# Shaping a nanobody against a VapC family toxin

How does a binder grip a surface where greasy side chains sit among charged ones? This largely helical site on a VapC toxin, from a gammaproteobacterial type II toxin-antitoxin system, mixes methionine, isoleucine and leucine with aspartate, glutamate and lysine. Covering it means burying the first group without stranding the second.

Target sequence: MTKVFLLDTHTFLWMVSDDVRLKAAEKHIMNAEQLYLSMASWWEIAIKINIGKSSYDYAELLTIAKKMHLDFLPITPQHGQTLLTLPFIHRDPFDRMLVAQAISEQIPLLTHDQTLTSYSSFVILF

Starting nanobody: QVQLVESGGGLVQAEGSLRLSCLVSGDTSGALFLGWYRQAPGKQREFVARINVFDRTEYADSVRGRFTISKDNSKKTLYLQMGSLQPEDTAVYYCRLSAFRTYWGQGTQVTVSS

Predicted structure:
Amino acid sequence: MTKVFLLDTHTFLWMVSDDVRLKAAEKHIMNAEQLYLSMASWWEIAIKINIGKSSYDYAELLTIAKKMHLDFLPITPQHGQTLLTLPFIHRDPFDRMLVAQAISEQIPLLTHDQTLTSYSSFVILF
Amino acid sequence: QVQLVESGGGLVQAEGSLRLSCLVSGDTSGALFLGWYRQAPGKQREFVARINVFDRTEYADSVRGRFTISKDNSKKTLYLQMGSLQPEDTAVYYCRLSAFRTYWGQGTQVTVSS
């Protein structure tokens, strides 16, 4: 059975840094045939680099994403329509788009953020 | 399938040196990190050193300045040069490759006598 996951932003960055917190997600990632990274996550990372809140090198991150065979998941109007149905649990617009994309595409979102689990059964906590 | 085989362990006196080797075989496409971990009796496996695809290195504080990680892509071999060894460095040393999957070697024993 093919397993497909959408990564949240922190999960991707933890893969880039070999962070120990990724250990809990290892079984999902090991068995996945496809991993997506949202353009919402990429946009958030680019903003943080631009404003000095992240020290990652943009070109290096892109090289790593390619080496991991990540597919970028573009944002579509349908994702926006799904976003409109989300309850107001918190205010992070990047996380809310990730949840909307997970629901709309029917792809599980892997996250360590327990807050997101309240949105949908498509949110998988690790 | 990836296989990792460590060698170079042994018995050495305090302040001595050893070089560990890890032969990497199989499909390593997608590998992001190669590294060394160690496990002393009765303790948890702990990070020692790692090197990424851009040759950037990271060391545990307990080994910084004494150990050097390096790789030789032509020989598909990861190295750990260990200097100024102390009895607390006694452990089984494991090679690790990290990608979508994490692969471990079977370990090589390092024993540092006083």
């Amino acid at each position: 059975m093919t397993k497909v996951f959408l990564l949240d932003t922190h999960t991707f960055l933890w893969m880039v840094s070999d962070d120990v917190r990724l250990k809990a997600a290892e079984k999902h990632i090991m068995n996945a045939e496809q991993l997506y990274l949202s353009m919402a996550s990429w946009w958030e990372i680019a903003i943080k680099i631009n404003i000095g809140k992240s020290s990652y090198d943009y070109a290096e991150l892109l090289t790593i994403a390619k080496k991991m065979h990540l597919d970028f998941l573009p944002i579509t109007p349908q994702h926006g329509q799904t976003l409109l149905t989300l309850p107001f649990i918190h205010r992070d617009p990047f996380d809310r788009m990730l949840v909307a994309q997970a629901i709309s595409e029917q792809i599980p979102l892997l996250t360590h953020d327990q807050t997101l689990t309240s949105y949908s059964s498509f949110v998988i906590l690790f | 399938q990836v296989q990792l085989v460590e060698s170079g362990g042994g018995l050495v006196q305090a302040e001595g040196s050893l070089r560990l080797s890890c032969l990497v075989s199989g499909d390593t496409s997608g590998a992001l990190f190669l590294g060394w971990y160690r496990q002393a009796p009765g303790k948890q496996r702990e990070f020692v050193a790692r090197i990424n695809v851009f040759d950037r290195t990271e060391y545990a504080d307990s080994v910084r300045g004494r150990f050097t990680i390096s790789k030789d892509n032509s020989k598909k071999t990861l190295y750990l040069q260990m200097g100024s060894l102390q009895p607390e460095d006694t452990a089984v040393y494991y090679c690790r490759l990290s990608a979508f999957r994490t692969y471990w070697g079977q370990g090589t024993q390092v024993t540092v006598s006083s």

Every structure and binding effect here is a computed estimate, not a measurement. Numbering runs sequentially along each chain, not by an antibody scheme. Each design is compared with the reference, the best so far, initially the starting nanobody. Mutations are always in the nanobody.

## 1. V53F and F100L

What happens with a larger side chain in CDR2 (V53F) and a smaller one in CDR3 (F100L)?

Prediction: Binding is reduced. In the reference, Val53 rests against target Lys67, while Phe100 covers the target's hydrophobic Met15, Ile29, Leu35 and Met68. Leucine may underfill that patch, but the variant cannot be placed reliably, and either mutation could be responsible.

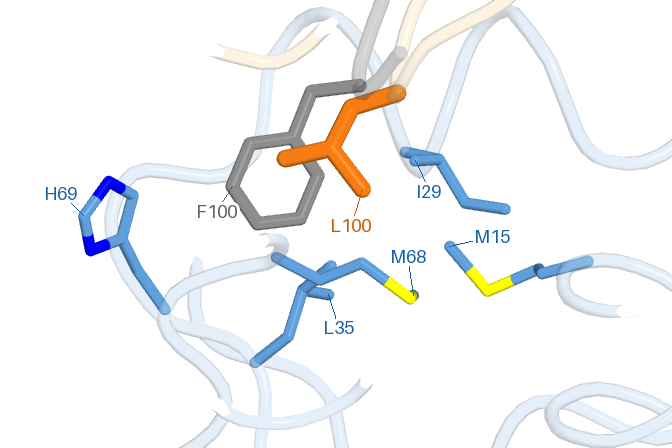
F100L near Met15, Ile29, Leu35 and Met68, with the old side chain gray, the new one orange and target residues blue. Throughout, dashed lines are the polar contacts of just the one model drawn; the text counts only contacts that most of the models share.

## 2. R96N and T102M

How do R96N and T102M, both in CDR3, affect binding?

Prediction: Affinity falls sharply, and the pose is uncertain. Arg96 forms a salt bridge with target Asp18, and Thr102 hydrogen-bonds to target Glu26. Asparagine lacks the charge and methionine the hydroxyl, so both acids probably lose a partner.

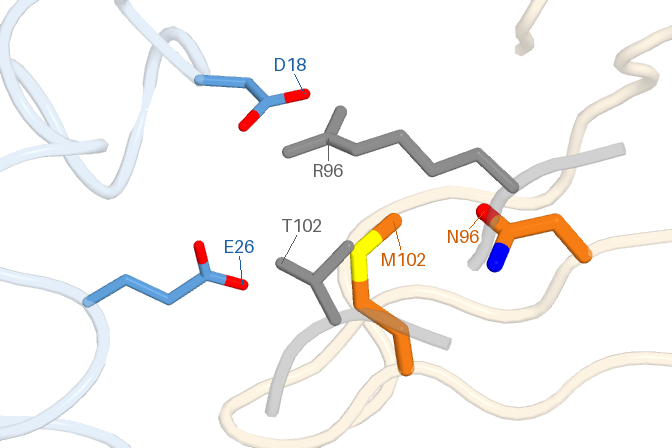
R96N and T102M with target Asp18 and Glu26.

## 3. F33L and F100L

What if leucine replaces phenylalanine in both CDR1 (F33L) and CDR3 (F100L)?

Prediction: The design binds far more weakly, with no dependable pose. Phe33 lies against target Val16, Ser17 and Asp18. Removing this ring and that of Phe100 may sacrifice packing in two places.

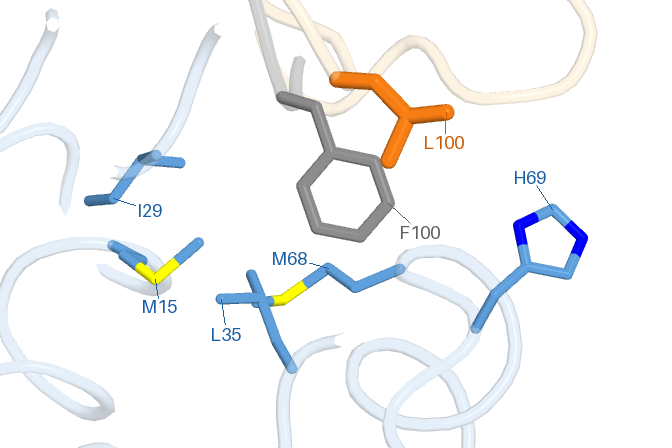
F100L near target Met15, Ile29, Leu35 and Met68, laid onto the earlier design's pose.

## 4. F54M and R96V

How does F54M in CDR2 combine with R96V in CDR3?

Prediction: The pair is very harmful. Phe54 packs against target Glu60, Thr63 and Ile64; methionine remains greasy, but valine cannot replace Arg96's salt bridge. Without a trustworthy pose, the lost charge is only a suspect.

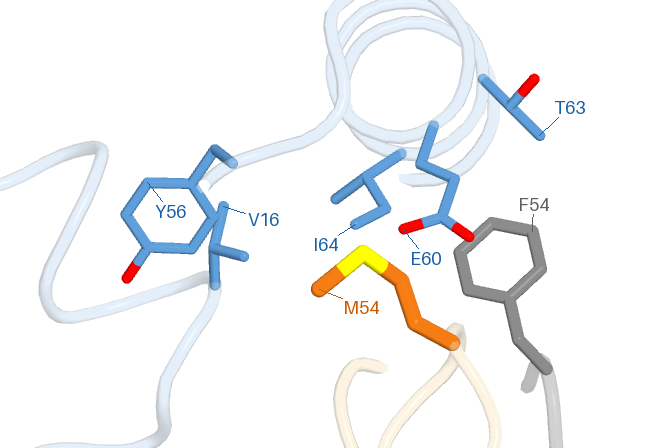
F54M near target Glu60, Thr63 and Ile64.

## 5. F33R

What does a positive charge in CDR1, F33R, do?

Prediction: Binding is greatly reduced, and no clear pose emerges. Target Asp18 is nearby, but long, flexible arginine may fit poorly where a compact ring lies against target Val16 and Ser17.

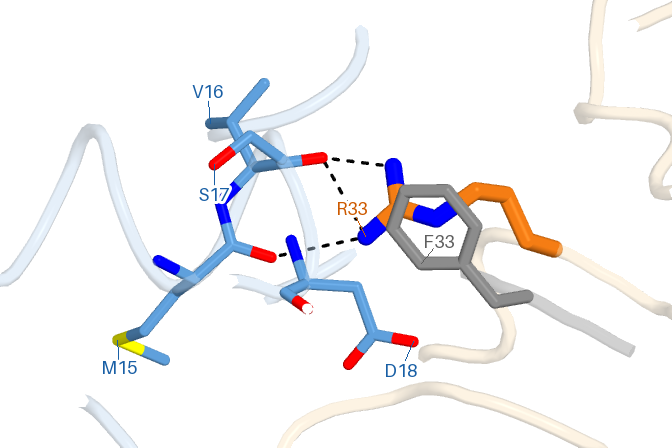
F33R near target Val16, Ser17 and Asp18.

## 6. R101F and T102Y

How do neighbouring aromatics, R101F and T102Y, fare in CDR3?

Prediction: Affinity falls. Arg101 leans on target Met30, and Thr102 bonds to target Glu26. Two rings may crowd this stretch, though the variant's placement is too doubtful to tell.

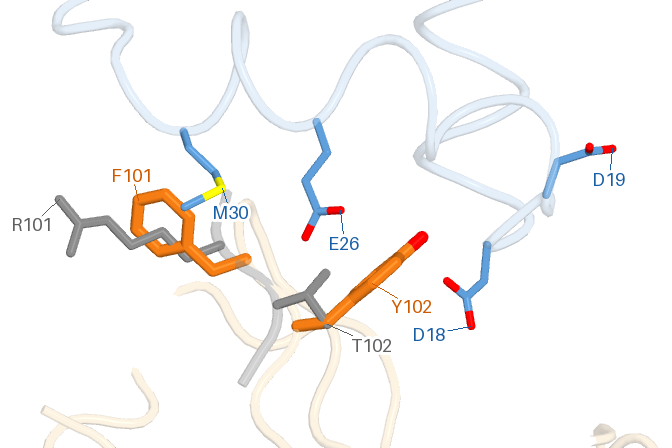
R101F and T102Y near target Glu26 and Met30.

## 7. F100Y

What does adding a hydroxyl with F100Y change?

Prediction: The mutation is harmless, with binding about unchanged. Tyrosine keeps phenylalanine's contacts with target Met15, Ile29 and Leu35, loses Met68, and gains no hydrogen bond. The reference stays.

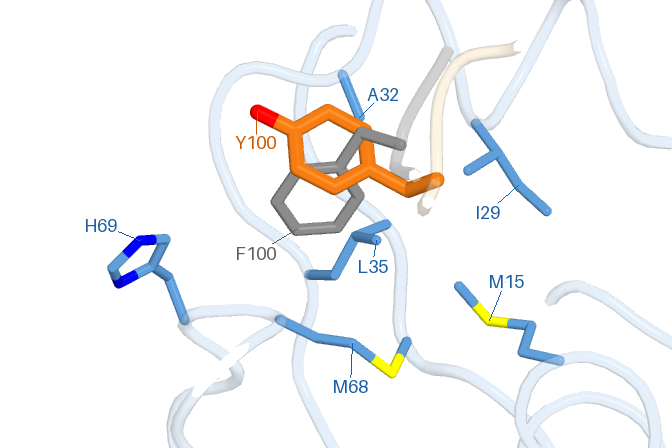
F100Y among target Met15, Ile29, Leu35 and Met68.

## 8. F100W

And what about a double ring there, F100W?

Prediction: The design binds far more tightly and becomes the reference. Tryptophan retains target Met15, Ile29 and Leu35 and trades Met68 for Gln34. Nanobody Arg101 also gains a hydrogen bond to the backbone of target Ala32. The broader ring probably fills the patch better and helps seat the loop.

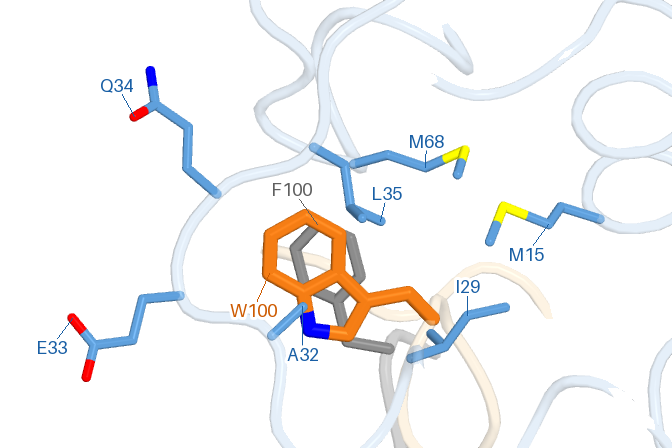
F100W among target Met15, Ile29, Gln34 and Leu35.

## 9. S29K and A99Y

What follows from S29K in CDR1 with A99Y in CDR3?

Prediction: Affinity drops steeply, leaving the pose unresolved. In the reference, Ser29 makes a backbone hydrogen bond with target Lys67, and Ala99 has no consistent contact. Tyrosine might crowd its neighbour Trp100, but this pair cannot separate the two effects.

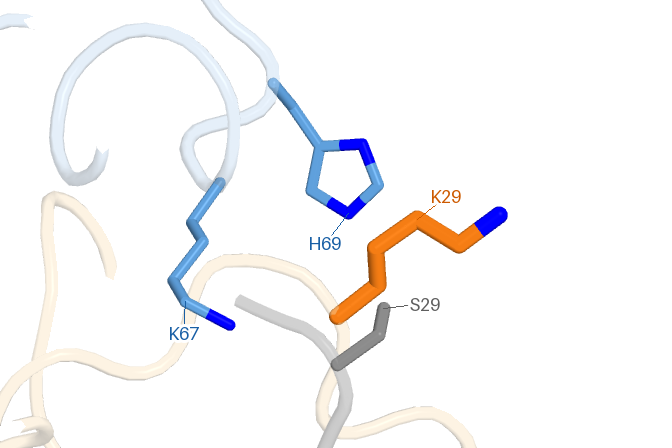
S29K near target Lys67 and His69.

## 10. G30Y

How does a ring replacing glycine in CDR1, G30Y, affect binding?

Prediction: Binding is essentially unchanged, so the reference stands. Gly30 only grazes target Lys67, and tyrosine merely brushes Lys67, Met68 and His69. Bulk at the rim seems to add little without firm packing.

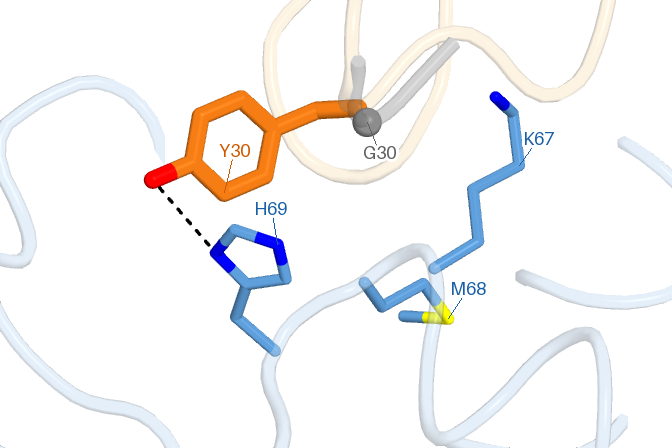
G30Y near target Lys67, Met68 and His69.

## 11. F54V and A99Y

What if CDR2 loses a ring (F54V) while CDR3 gains one (A99Y)?

Prediction: The combination is very harmful, and its pose is unreliable. Valine offers less surface than Phe54 to target Glu60, Thr63 and Ile64, although A99Y is shared with design 9 and may be the cause.

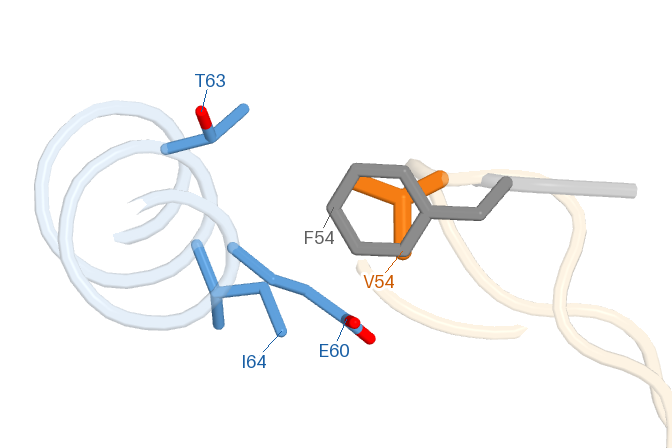
F54V near target Glu60, Thr63 and Ile64.

## 12. F33H and A99Y

How does a polar ring in CDR1, F33H, pair with A99Y?

Prediction: The design binds much more weakly and cannot be positioned with confidence. Histidine alters the ring facing target Val16, Ser17 and Asp18, but three different partners now point suspicion at Tyr99.

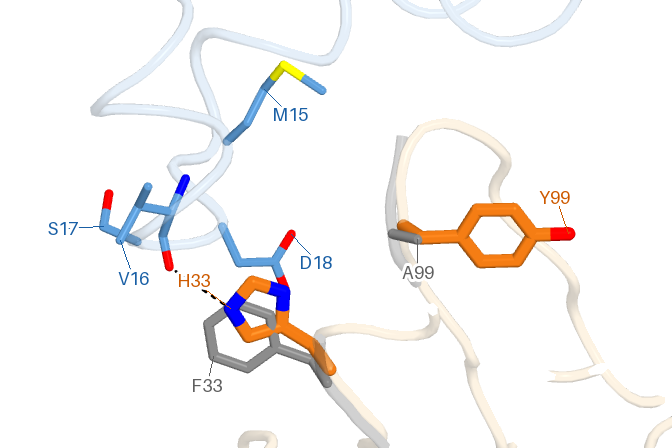
F33H and A99Y with target Met15, Val16, Ser17 and Asp18.

## 13. S29K and Y103M

What does S29K do alongside Y103M in CDR3?

Prediction: Binding is improved, and both mutations enter the reference. Position 29 exchanges its bond with target Lys67 for packing against His69. Nanobody Ala99 now touches target Met15, while Trp100 reaches target Met68 and hydrogen-bonds to the Ile29 backbone. Neither tyrosine nor methionine at 103 makes a lasting contact, so any effect there is presumably indirect. The credit cannot be divided.

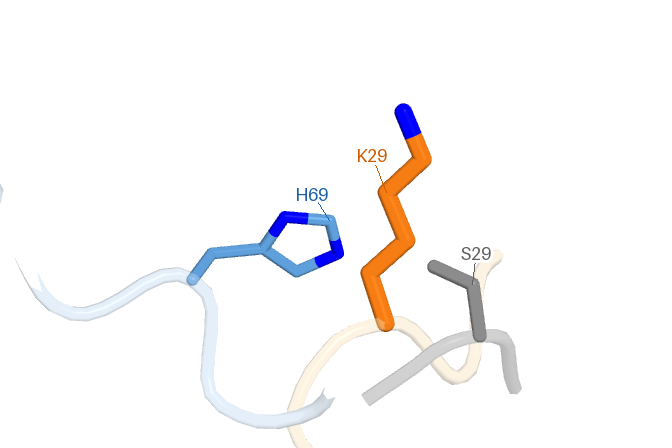
S29K beside target His69.

## 14. R50Y and R96A

What happens when R50Y in CDR2 and R96A in CDR3 replace two arginines?

Prediction: Affinity plunges, with no credible pose. In the reference, both arginines form salt bridges with target Asp18, and Arg96 also pairs with Glu26. Neutral replacements probably leave these acids uncompensated.

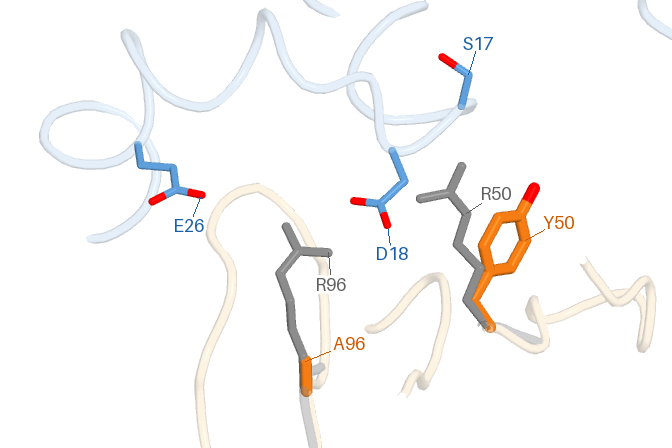
R50Y and R96A near target Asp18 and Glu26, laid onto the earlier design's pose.

## 15. F33H and F54V

How do F33H and F54V behave together?

Prediction: The pair is helpful and joins the reference. Where Phe33 only packed, His33 hydrogen-bonds to the backbone of target Met15, Val16 and Asp18, still resting on Asp18. A small polar ring seems suited to this exposed backbone. Val54 keeps target Glu60 and Ile64 but releases Thr63. Elsewhere, Lys29 gains a bond to target Glu33's backbone, and Trp100 loses target Met68. Neither mutation is isolated, but this result further implicates Tyr99 in designs 11 and 12.

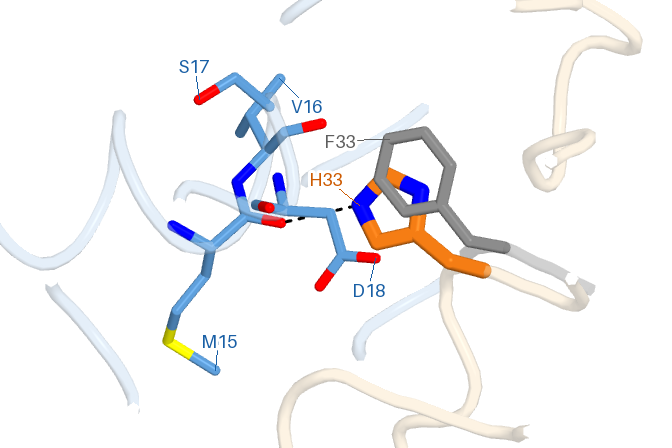
F33H beside target Met15, Val16 and Asp18.

## 16. V53I and A99F

What do two larger hydrophobic residues, V53I and A99F, bring?

Prediction: Binding is strongly reduced. Ile53 keeps target Lys67 but loses Ile64, and Phe99 touches only target Met15, as alanine does. Trp100 gains target Ala32 but loses Leu70, while Lys29 and Arg101 lose their bonds to the backbone of target Glu33 and Ala32, respectively. A ring at 99 may displace the loop, consistent with the tyrosine designs.

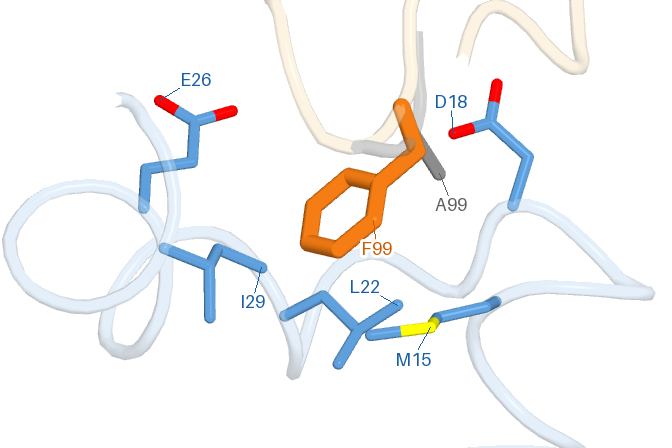
A99F near target Met15, Leu22 and Ile29.

## 17. G30H and R96Y

How do G30H in CDR1 and R96Y in CDR3 fare?

Prediction: Affinity falls a long way. His30 packs against target His69, which glycine only skims, but Tyr96 replaces salt bridges to target Asp18 and Glu26 with a hydrogen bond to Asp18. Ala99 loses target Met15, and Lys29 and Trp100 lose bonds to the backbone of target Glu33 and Ala32. The missing charge is a plausible cause.

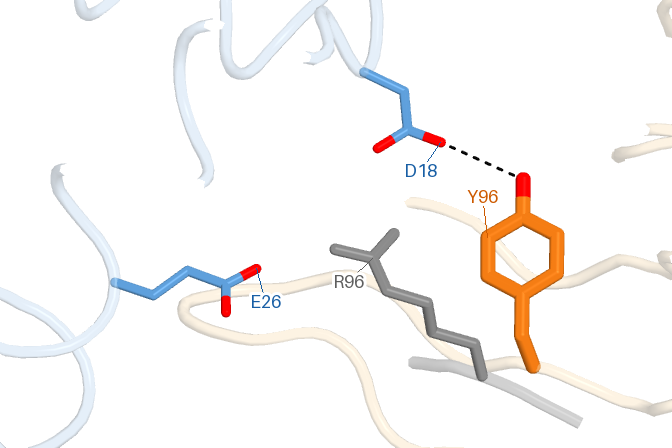
R96Y near target Asp18 and Glu26.

## What this target wants

Design 15 is the best overall, carrying S29K, F33H, F54V, F100W and Y103M. It has a confidently modelled interface and is predicted to bind far more tightly than the start.

Final nanobody: QVQLVESGGGLVQAEGSLRLSCLVSGDTKGALHLGWYRQAPGKQREFVARINVVDRTEYADSVRGRFTISKDNSKKTLYLQMGSLQPEDTAVYYCRLSAWRTMWGQGTQVTVSS

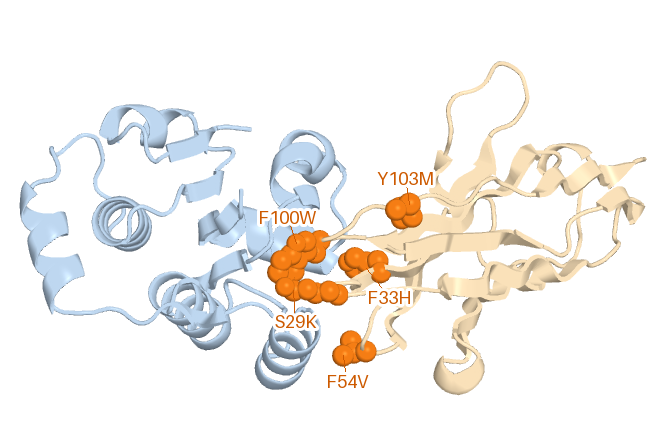
The final complex, with the target pale blue, the nanobody pale orange and side chains that differ from the start as orange spheres.

The predictions favor a broad aromatic at nanobody position 100, against target Ile29, Gln34, Leu35 and Leu70; tryptophan is the only mutation shown to help alone. They also favor positive charge facing the target's acids: Arg50 and Arg96 at Asp18, with Arg96 also reaching Glu26. Arg56, never varied, pairs with target Glu60.

Around these anchors, the preferred design uses His33, Lys29 and Arg101 to hydrogen-bond to the target's backbone, and hydrophobic Leu32, Val53 and Val54 to cover target Ile64. Position 30 tolerates tyrosine without predicted gain.

The predictions argue against arginine at 33 and, less directly because these changes always come in pairs, against rings in place of Ala99, leucine at 100, replacing Thr102 with bulkier residues, and removing the charge at 96.